# Fitting a nanobody to the helices of GSK3-beta interaction protein

How does a binder cover an oily helical surface while accommodating the charges around it? Hydrophobic side chains favor burial, but charged ones need polar partners to replace the water they lose. This site on the GSK3-beta interaction protein of Xenopus tropicalis poses both demands. All structures and binding outcomes here are computed estimates that no experiment has tested.

Target sequence: MEVDYNPMDLPVNTVYEDESEFRDLEGTDVKDMCLEAEAIVNDVLFAVGNMFVSKTLPCAVDVAYINVEIKEGTRYCLELTDAGLRVAGYAFDHLAEGLCSQYHETVYSLLDSLSPAYREAFGNALLQRLEALKRDGQS

Starting nanobody: EVQLVESGGGLVQPGGSLTLSCAASGFTLRNDIVAWYRQAPGKKRELVAFIFGSSYPRYMDSVKGRFTISRDNAKNSVYLQMNSLRAEDTAVYYCAALPSINSLASWGQGTLVTVSS

A model of the two together, with the target as the first chain:
Amino acid sequence: MEVDYNPMDLPVNTVYEDESEFRDLEGTDVKDMCLEAEAIVNDVLFAVGNMFVSKTLPCAVDVAYINVEIKEGTRYCLELTDAGLRVAGYAFDHLAEGLCSQYHETVYSLLDSLSPAYREAFGNALLQRLEALKRDGQS
Amino acid sequence: EVQLVESGGGLVQPGGSLTLSCAASGFTLRNDIVAWYRQAPGKKRELVAFIFGSSYPRYMDSVKGRFTISRDNAKNSVYLQMNSLRAEDTAVYYCAALPSINSLASWGQGTLVTVSS
Repeated sequence: MEVDYNPMDLPVNTVYEDESEFRDLEGTDVKDMCLEAEAIVNDVLFAVGNMFVSKTLPCAVDVAYINVEIKEGTRYCLELTDAGLRVAGYAFDHLAEGLCSQYHETVYSLLDSLSPAYREAFGNALLQRLEALKRDGQS
Repeated sequence: EVQLVESGGGLVQPGGSLTLSCAASGFTLRNDIVAWYRQAPGKKRELVAFIFGSSYPRYMDSVKGRFTISRDNAKNSVYLQMNSLRAEDTAVYYCAALPSINSLASWGQGTLVTVSS
């Protein structure tokens, strides 16, 4: 039996995957609420105490649920549909029966209504980001 | 094709007003972060104002009280109303749009504002 020893050819993986940050791939008109819920969490997690897509409530193309604890300590379960986001309950993974709550077009609007600490944190982070863009755009 | 186009620049006397427009084609601005920057001759580009969420504006101190940023989703546009213009406001004005806080920005080509007697 012949034993060959070869130097290891290392695969070069130079493919850049930039699918989370660019407009060109936002061309899909059909919303998937489960995917949108994950994007929402990623956008604002830094400005809340904790936030994650529910693993026990539905996560589908037409509806998803997001658990959030604001920096003030209060917990909510949020419902995401094509009508927007609303407070659906006052505990993680729990839907309050008969709750009438206002739909918001964006998570920003909803969290601003619930959490002054969120509004301050998000606006300050955004200012820092945009001043950094100024530096990049000046080259 | 994804494109931002600024318009509304021009020559205006000190104390005058202009409205700049930032219109998007090929994508929707509805939930984007939109910022106005300006670059005066010989100066670095600087942030002027931005709007995030449905309607939360922020202004740099140099323009606070004189400029107003607003969003019109029906026209897929963001506006910068500039009042009480001063010679120091002379610059090329650019808009930038970001889908989220960590996204790459799309930039317009700029519109010139000249404030001169």

Numbering runs sequentially along each chain, without an antibody scheme. Mutations are always in the binder, and each variant is compared with the baseline, the best design so far.

Initially, binder I33, A35, L47, F50 and M60 cover a patch formed by target L126, L127 and L130. Binder F52 in the CDR2 loop and I101 in CDR3 both meet target F122 and L126.

## The loops around the helical face

What happens with F27D in CDR1, Y56P in CDR2 and A105Y in CDR3?

Prediction: Binding is computed to be about the same, so the baseline stays. Position 27 has no lasting contact either way, and P56 gives up a faint touch on target D112 and R119. Y105 keeps alanine's contact with target L133 and adds hydrogen bonds to target R129 and Q138. The pose also shifts, and losses elsewhere may offset these gains.

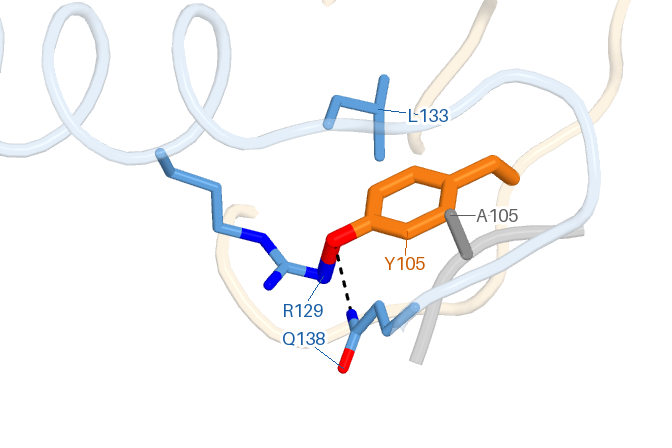
A105Y beside target R129, L133 and Q138, with the old side chain gray, the new one orange and target residues blue. In every panel, a dashed line is a polar contact in that particular model; only those that persist from model to model count as bonds in the text.

How do N31L in CDR1 and S100G and L104P in CDR3 fare?

Prediction: They are predicted to boost binding, and all enter the baseline. Their own contacts do not explain why: L31 loses contact with target T106, G100 loses serine's hydrogen bond to target D43, and position 104 still only grazes target R129. Elsewhere, binder I33 reaches target F122 and binder S54 hydrogen-bonds to target D112. Flexible glycine and rigid proline may help CDR3 settle differently.

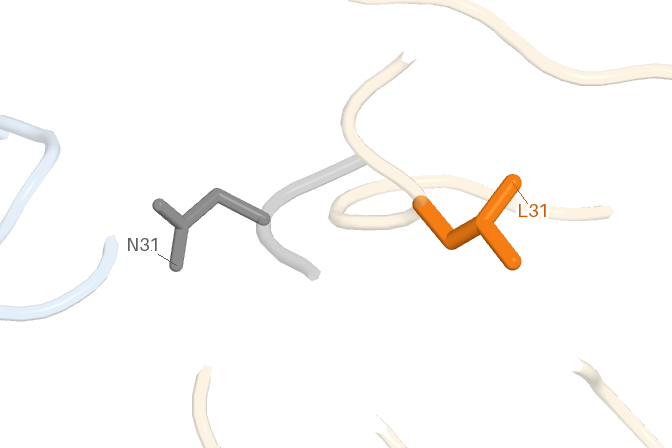
N31L, with the old binder laid onto the new pose and no target residue near enough to draw.

## CDR2 and the central patch

What follows from F52W and S54R in CDR2, with P104E in CDR3?

Prediction: This is a poorer predicted binder, and it is set aside. W52 meets the same target residues as phenylalanine, and E104 remains marginal. R54 loses serine's hydrogen bonds to target D112 without forming a salt bridge, while binder Y56 loses its bond to target R119. These polar losses may account for the decline.

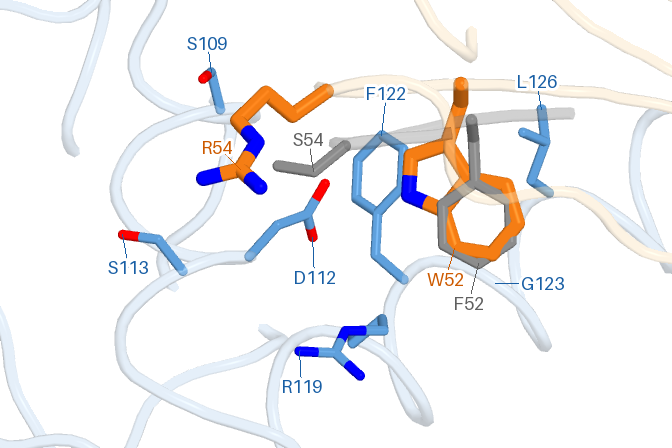
F52W and S54R with target residues including D112, R119, F122 and L126.

Does pairing Y56I in CDR2 with S103G in CDR3 change anything?

Prediction: The variant is about level by the score, and neither mutation is kept. I56 loses tyrosine's contacts with target D112 and R119, perhaps offset by new bonds from binder R30 to target E105 and T106. Position 103 hydrogen-bonds to target R129 through its backbone, which glycine can do too.

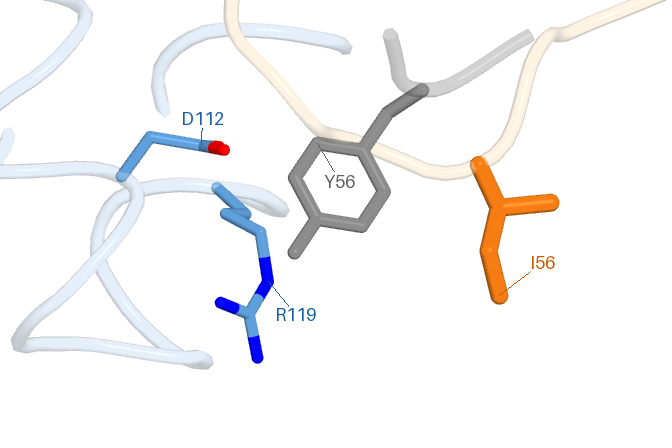
Y56I near target D112 and R119.

What about T28P, F52W and I101F, one in each loop?

Prediction: The combination is computed to be slightly favorable and becomes the baseline. Position 28 still makes no stable contact. W52 lies against target F122, G123 and L126, and its ring NH allows a hydrogen bond to target D112, which binder S54 releases. F101 extends isoleucine's packing to target F46 and R129 and adds a backbone bond to target Y108. The larger rings plausibly fill the site better, though neither is tested alone.

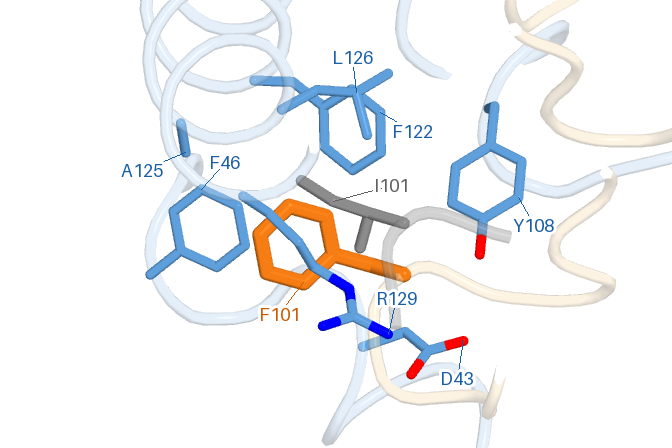
I101F among target residues including F46, Y108, F122, L126 and R129.

How does CDR2 respond to W52Y and Y56I?

Prediction: Modelled binding hardly moves, and the baseline stands. Y52 preserves the ring's packing but hydrogen-bonds to the backbone of target R119 instead of to target D112. I56 here retains contact with both of those residues. Another aromatic with a hydrogen-bond donor appears acceptable at 52.

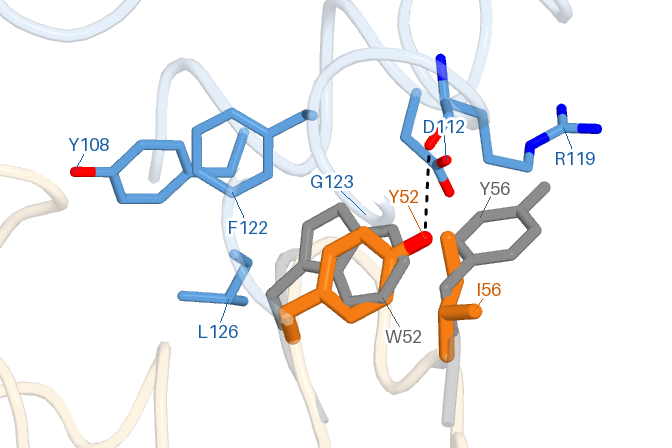
W52Y and Y56I with target residues including D112, R119, F122 and L126.

What if the side chains shrink, through W52M and R58N in CDR2 and F101A in CDR3?

Prediction: The effect is computed to be roughly neutral, and nothing is carried forward. M52 keeps only target L126, N58 loses target G123 and N124, and A101 sheds most of the ring's packing while keeping its backbone bonds. The pose shifts, bringing binder F27 and L29 against target D29, V30 and K31. That may compensate, so the tie says little about the rings' value in the baseline pose.

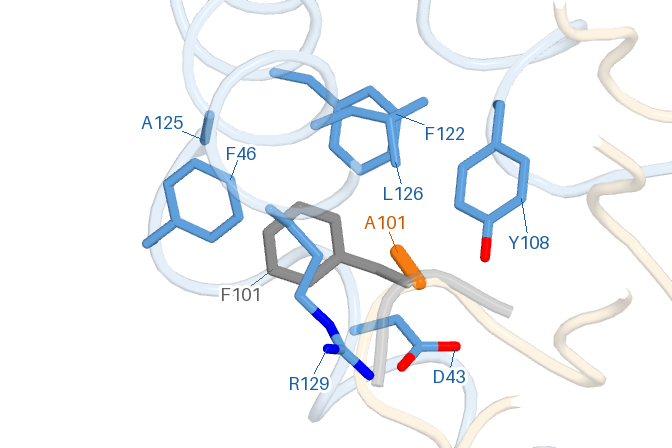
F101A with target residues including F46, Y108, F122 and R129.

Where do W52K, S54T and Y56R, all in CDR2, lead?

Prediction: They are predicted to diminish binding and are dropped. K52 forms a salt bridge with target D112 but loses target G123, and T54 turns a faint touch on target S109 into a hydrogen bond. R56 replaces tyrosine's packing with a positive charge beside target R119. Repulsion and the loss of aromatic surface may outweigh the new polar contacts.

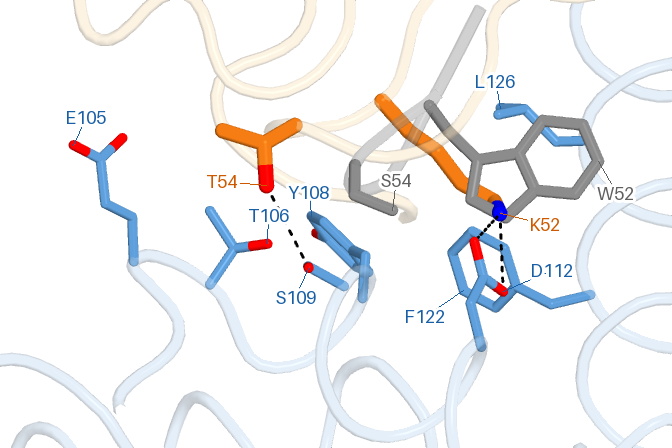
W52K and S54T with target residues including E105, S109, D112 and F122.

And what of S54Q and Y56D in CDR2, with S103D in CDR3?

Prediction: Expected binding is essentially unchanged, as is the baseline. Q54 loses serine's already faint contacts, while D56 trades packing for a salt bridge with target R119. D103 keeps the backbone bond to target R129 but approaches the negative target E21. Attraction at one site may cancel repulsion at the other.

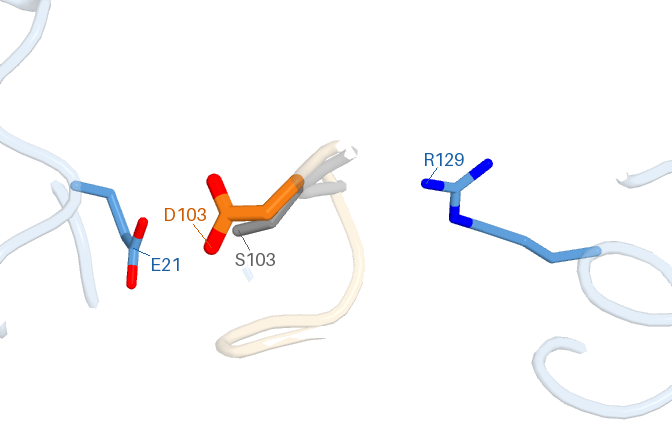
S103D beside target E21 and R129.

How do W52N and S54Y in CDR2 combine with P99M in CDR3?

Prediction: The variant is inferior by the score and is not kept. N52 retains target L126 but loses target D112, F122 and G123. Y54 and M99 only brush the target, like the residues they replace, and binder Y56 loses its packing. A small polar amide is probably a poor substitute for a broad ring on this patch.

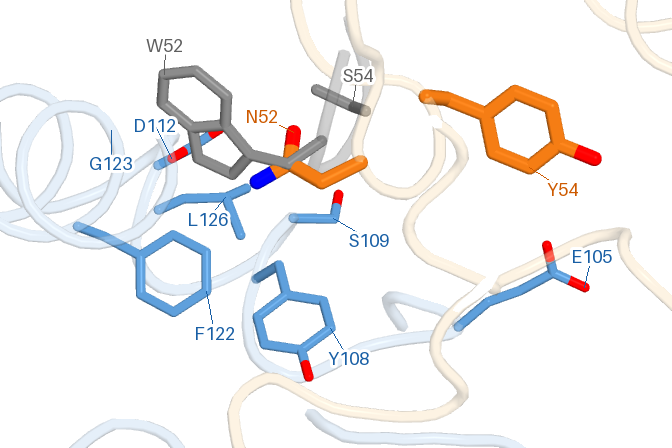
W52N and S54Y with target residues including E105, D112, F122 and L126.

What comes of removing hydroxyls with S54A in CDR2 and S103A in CDR3?

Prediction: Little changes in computed binding, so the baseline remains. A54 skims target S109 and D112 as serine does, and A103 keeps the backbone bond to target R129. Neither hydroxyl seems necessary in this baseline.

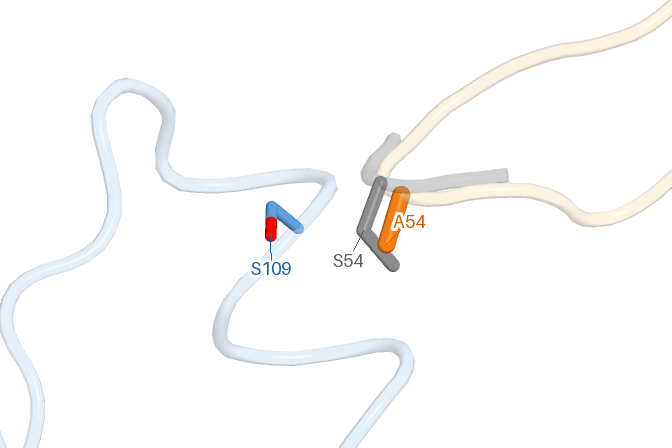
S54A near target S109.

## CDR3 and its neighbors

What does W52Y in CDR2 do alongside F101I in CDR3?

Prediction: The pair is computed to be unfavorable and is discarded. Y52 again preserves packing and moves its hydrogen bond to target R119. I101 loses packing against target F46 and R129 and the backbone bond to target Y108. Because W52Y is tolerated alongside Y56I, suspicion falls on F101I, although the comparison does not isolate it.

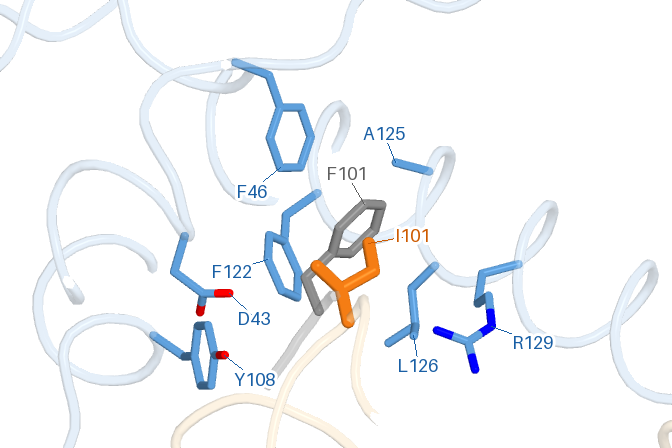
F101I among target residues including F46, Y108, F122 and R129.

How do the adjacent CDR3 mutations N102Y and S103A perform?

Prediction: They yield a better predicted binder, and both join the baseline. Y102 rests against target D43, replacing asparagine's hydrogen bonds to it. A103 keeps its backbone bond to target R129, and binder W52 gains contact with target Y108. Since S103A also appears in a neutral variant, N102Y is the likelier contributor, perhaps because exposed hydrogen bonds compete with water and can be worth less than packing.

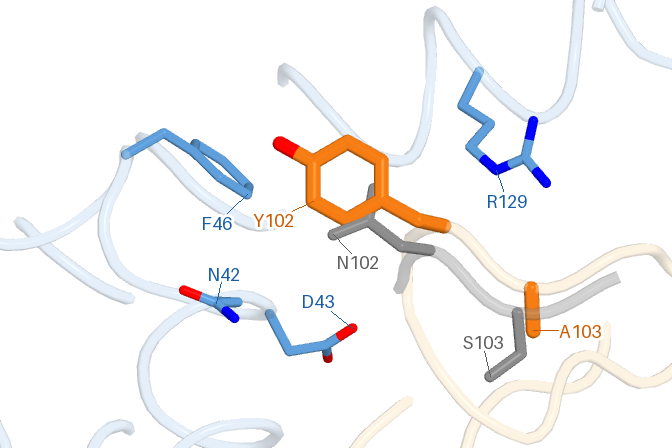
N102Y and S103A with target N42, D43, F46 and R129.

What results from W52I in CDR2 and G100Y in CDR3?

Prediction: They are predicted to diminish binding greatly, and the baseline holds. I52 still meets target Y108, F122 and L126 but loses target G123 and the hydrogen bond to target D112. Y100 presses against target D43, which glycine scarcely reaches, while binder I33, S54 and R58 lose contacts. Removing one ring and inserting another may disturb the loops' fit, but their shares cannot be separated.

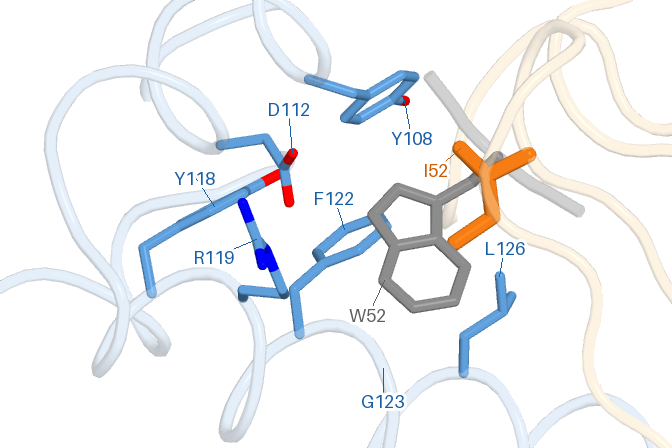
W52I with target residues including Y108, D112, F122, G123 and L126.

## The edges of the interface

What is the effect of R30S in CDR1 with A105P in CDR3?

Prediction: The variant is slightly superior by the score, and both mutations are kept. S30 hydrogen-bonds to target E105, which arginine only grazes, and P105 preserves alanine's contact with target L133. Binder F27 and D32 gain contacts with target R23, the latter a salt bridge, although binder D32 and F101 lose contacts with target Y108. The shorter serine may let CDR1 sit closer, while proline may stiffen CDR3.

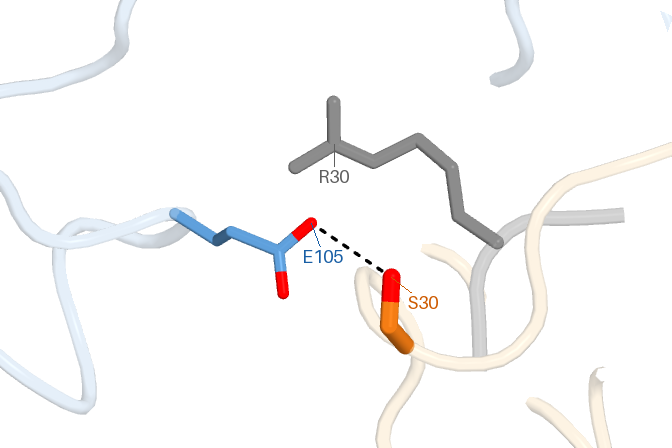
R30S beside target E105, with the old binder laid onto the new pose.

## The whole interface

This last baseline is the best design overall and a far better predicted binder than the start, with a confidently modelled interface. It carries T28P, R30S, N31L, F52W, S100G, I101F, N102Y, S103A, L104P and A105P.

Final nanobody: EVQLVESGGGLVQPGGSLTLSCAASGFPLSLDIVAWYRQAPGKKRELVAFIWGSSYPRYMDSVKGRFTISRDNAKNSVYLQMNSLRAEDTAVYYCAALPGFYAPPSWGQGTLVTVSS

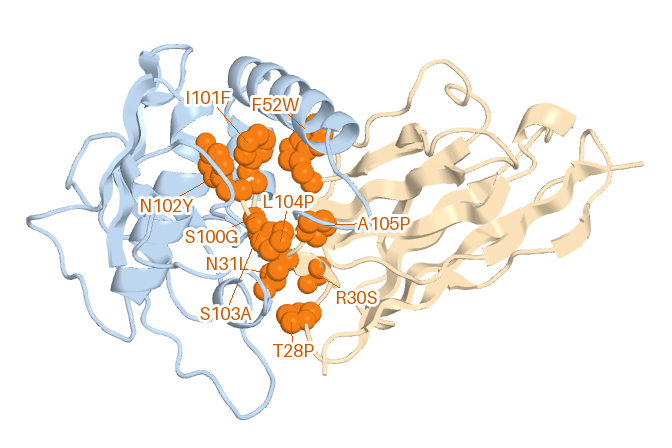
The final complex, with the target pale blue, the binder pale orange and side chains that differ from the start as orange spheres.

The predictions favor a hydrophobic center with polar partners around it, although mutations made in groups leave each position's role an inference. Binder I33, A35, L47, F50, M60 and L98 cover the target's leucines. Aromatic rings suit binder 52 and 101: tryptophan both covers target F122 and bonds to target D112, while phenylalanine reaches target F46.

In CDR3, the favored combination has glycine at 100, tyrosine at 102 and prolines at 104 and 105. Binder 103 holds target R129 through its backbone and accepts several small side chains. At the edge, short polar residues fit, with binder S30 facing target E105 and binder D32 facing target R23.

The predictions argue against the combinations that put lysine, asparagine or isoleucine at binder 52, arginine or tyrosine at 54, bulk at 100, or a positive charge beside target R119. They favor keeping the aromatic center intact over trading it for new contacts at the rim.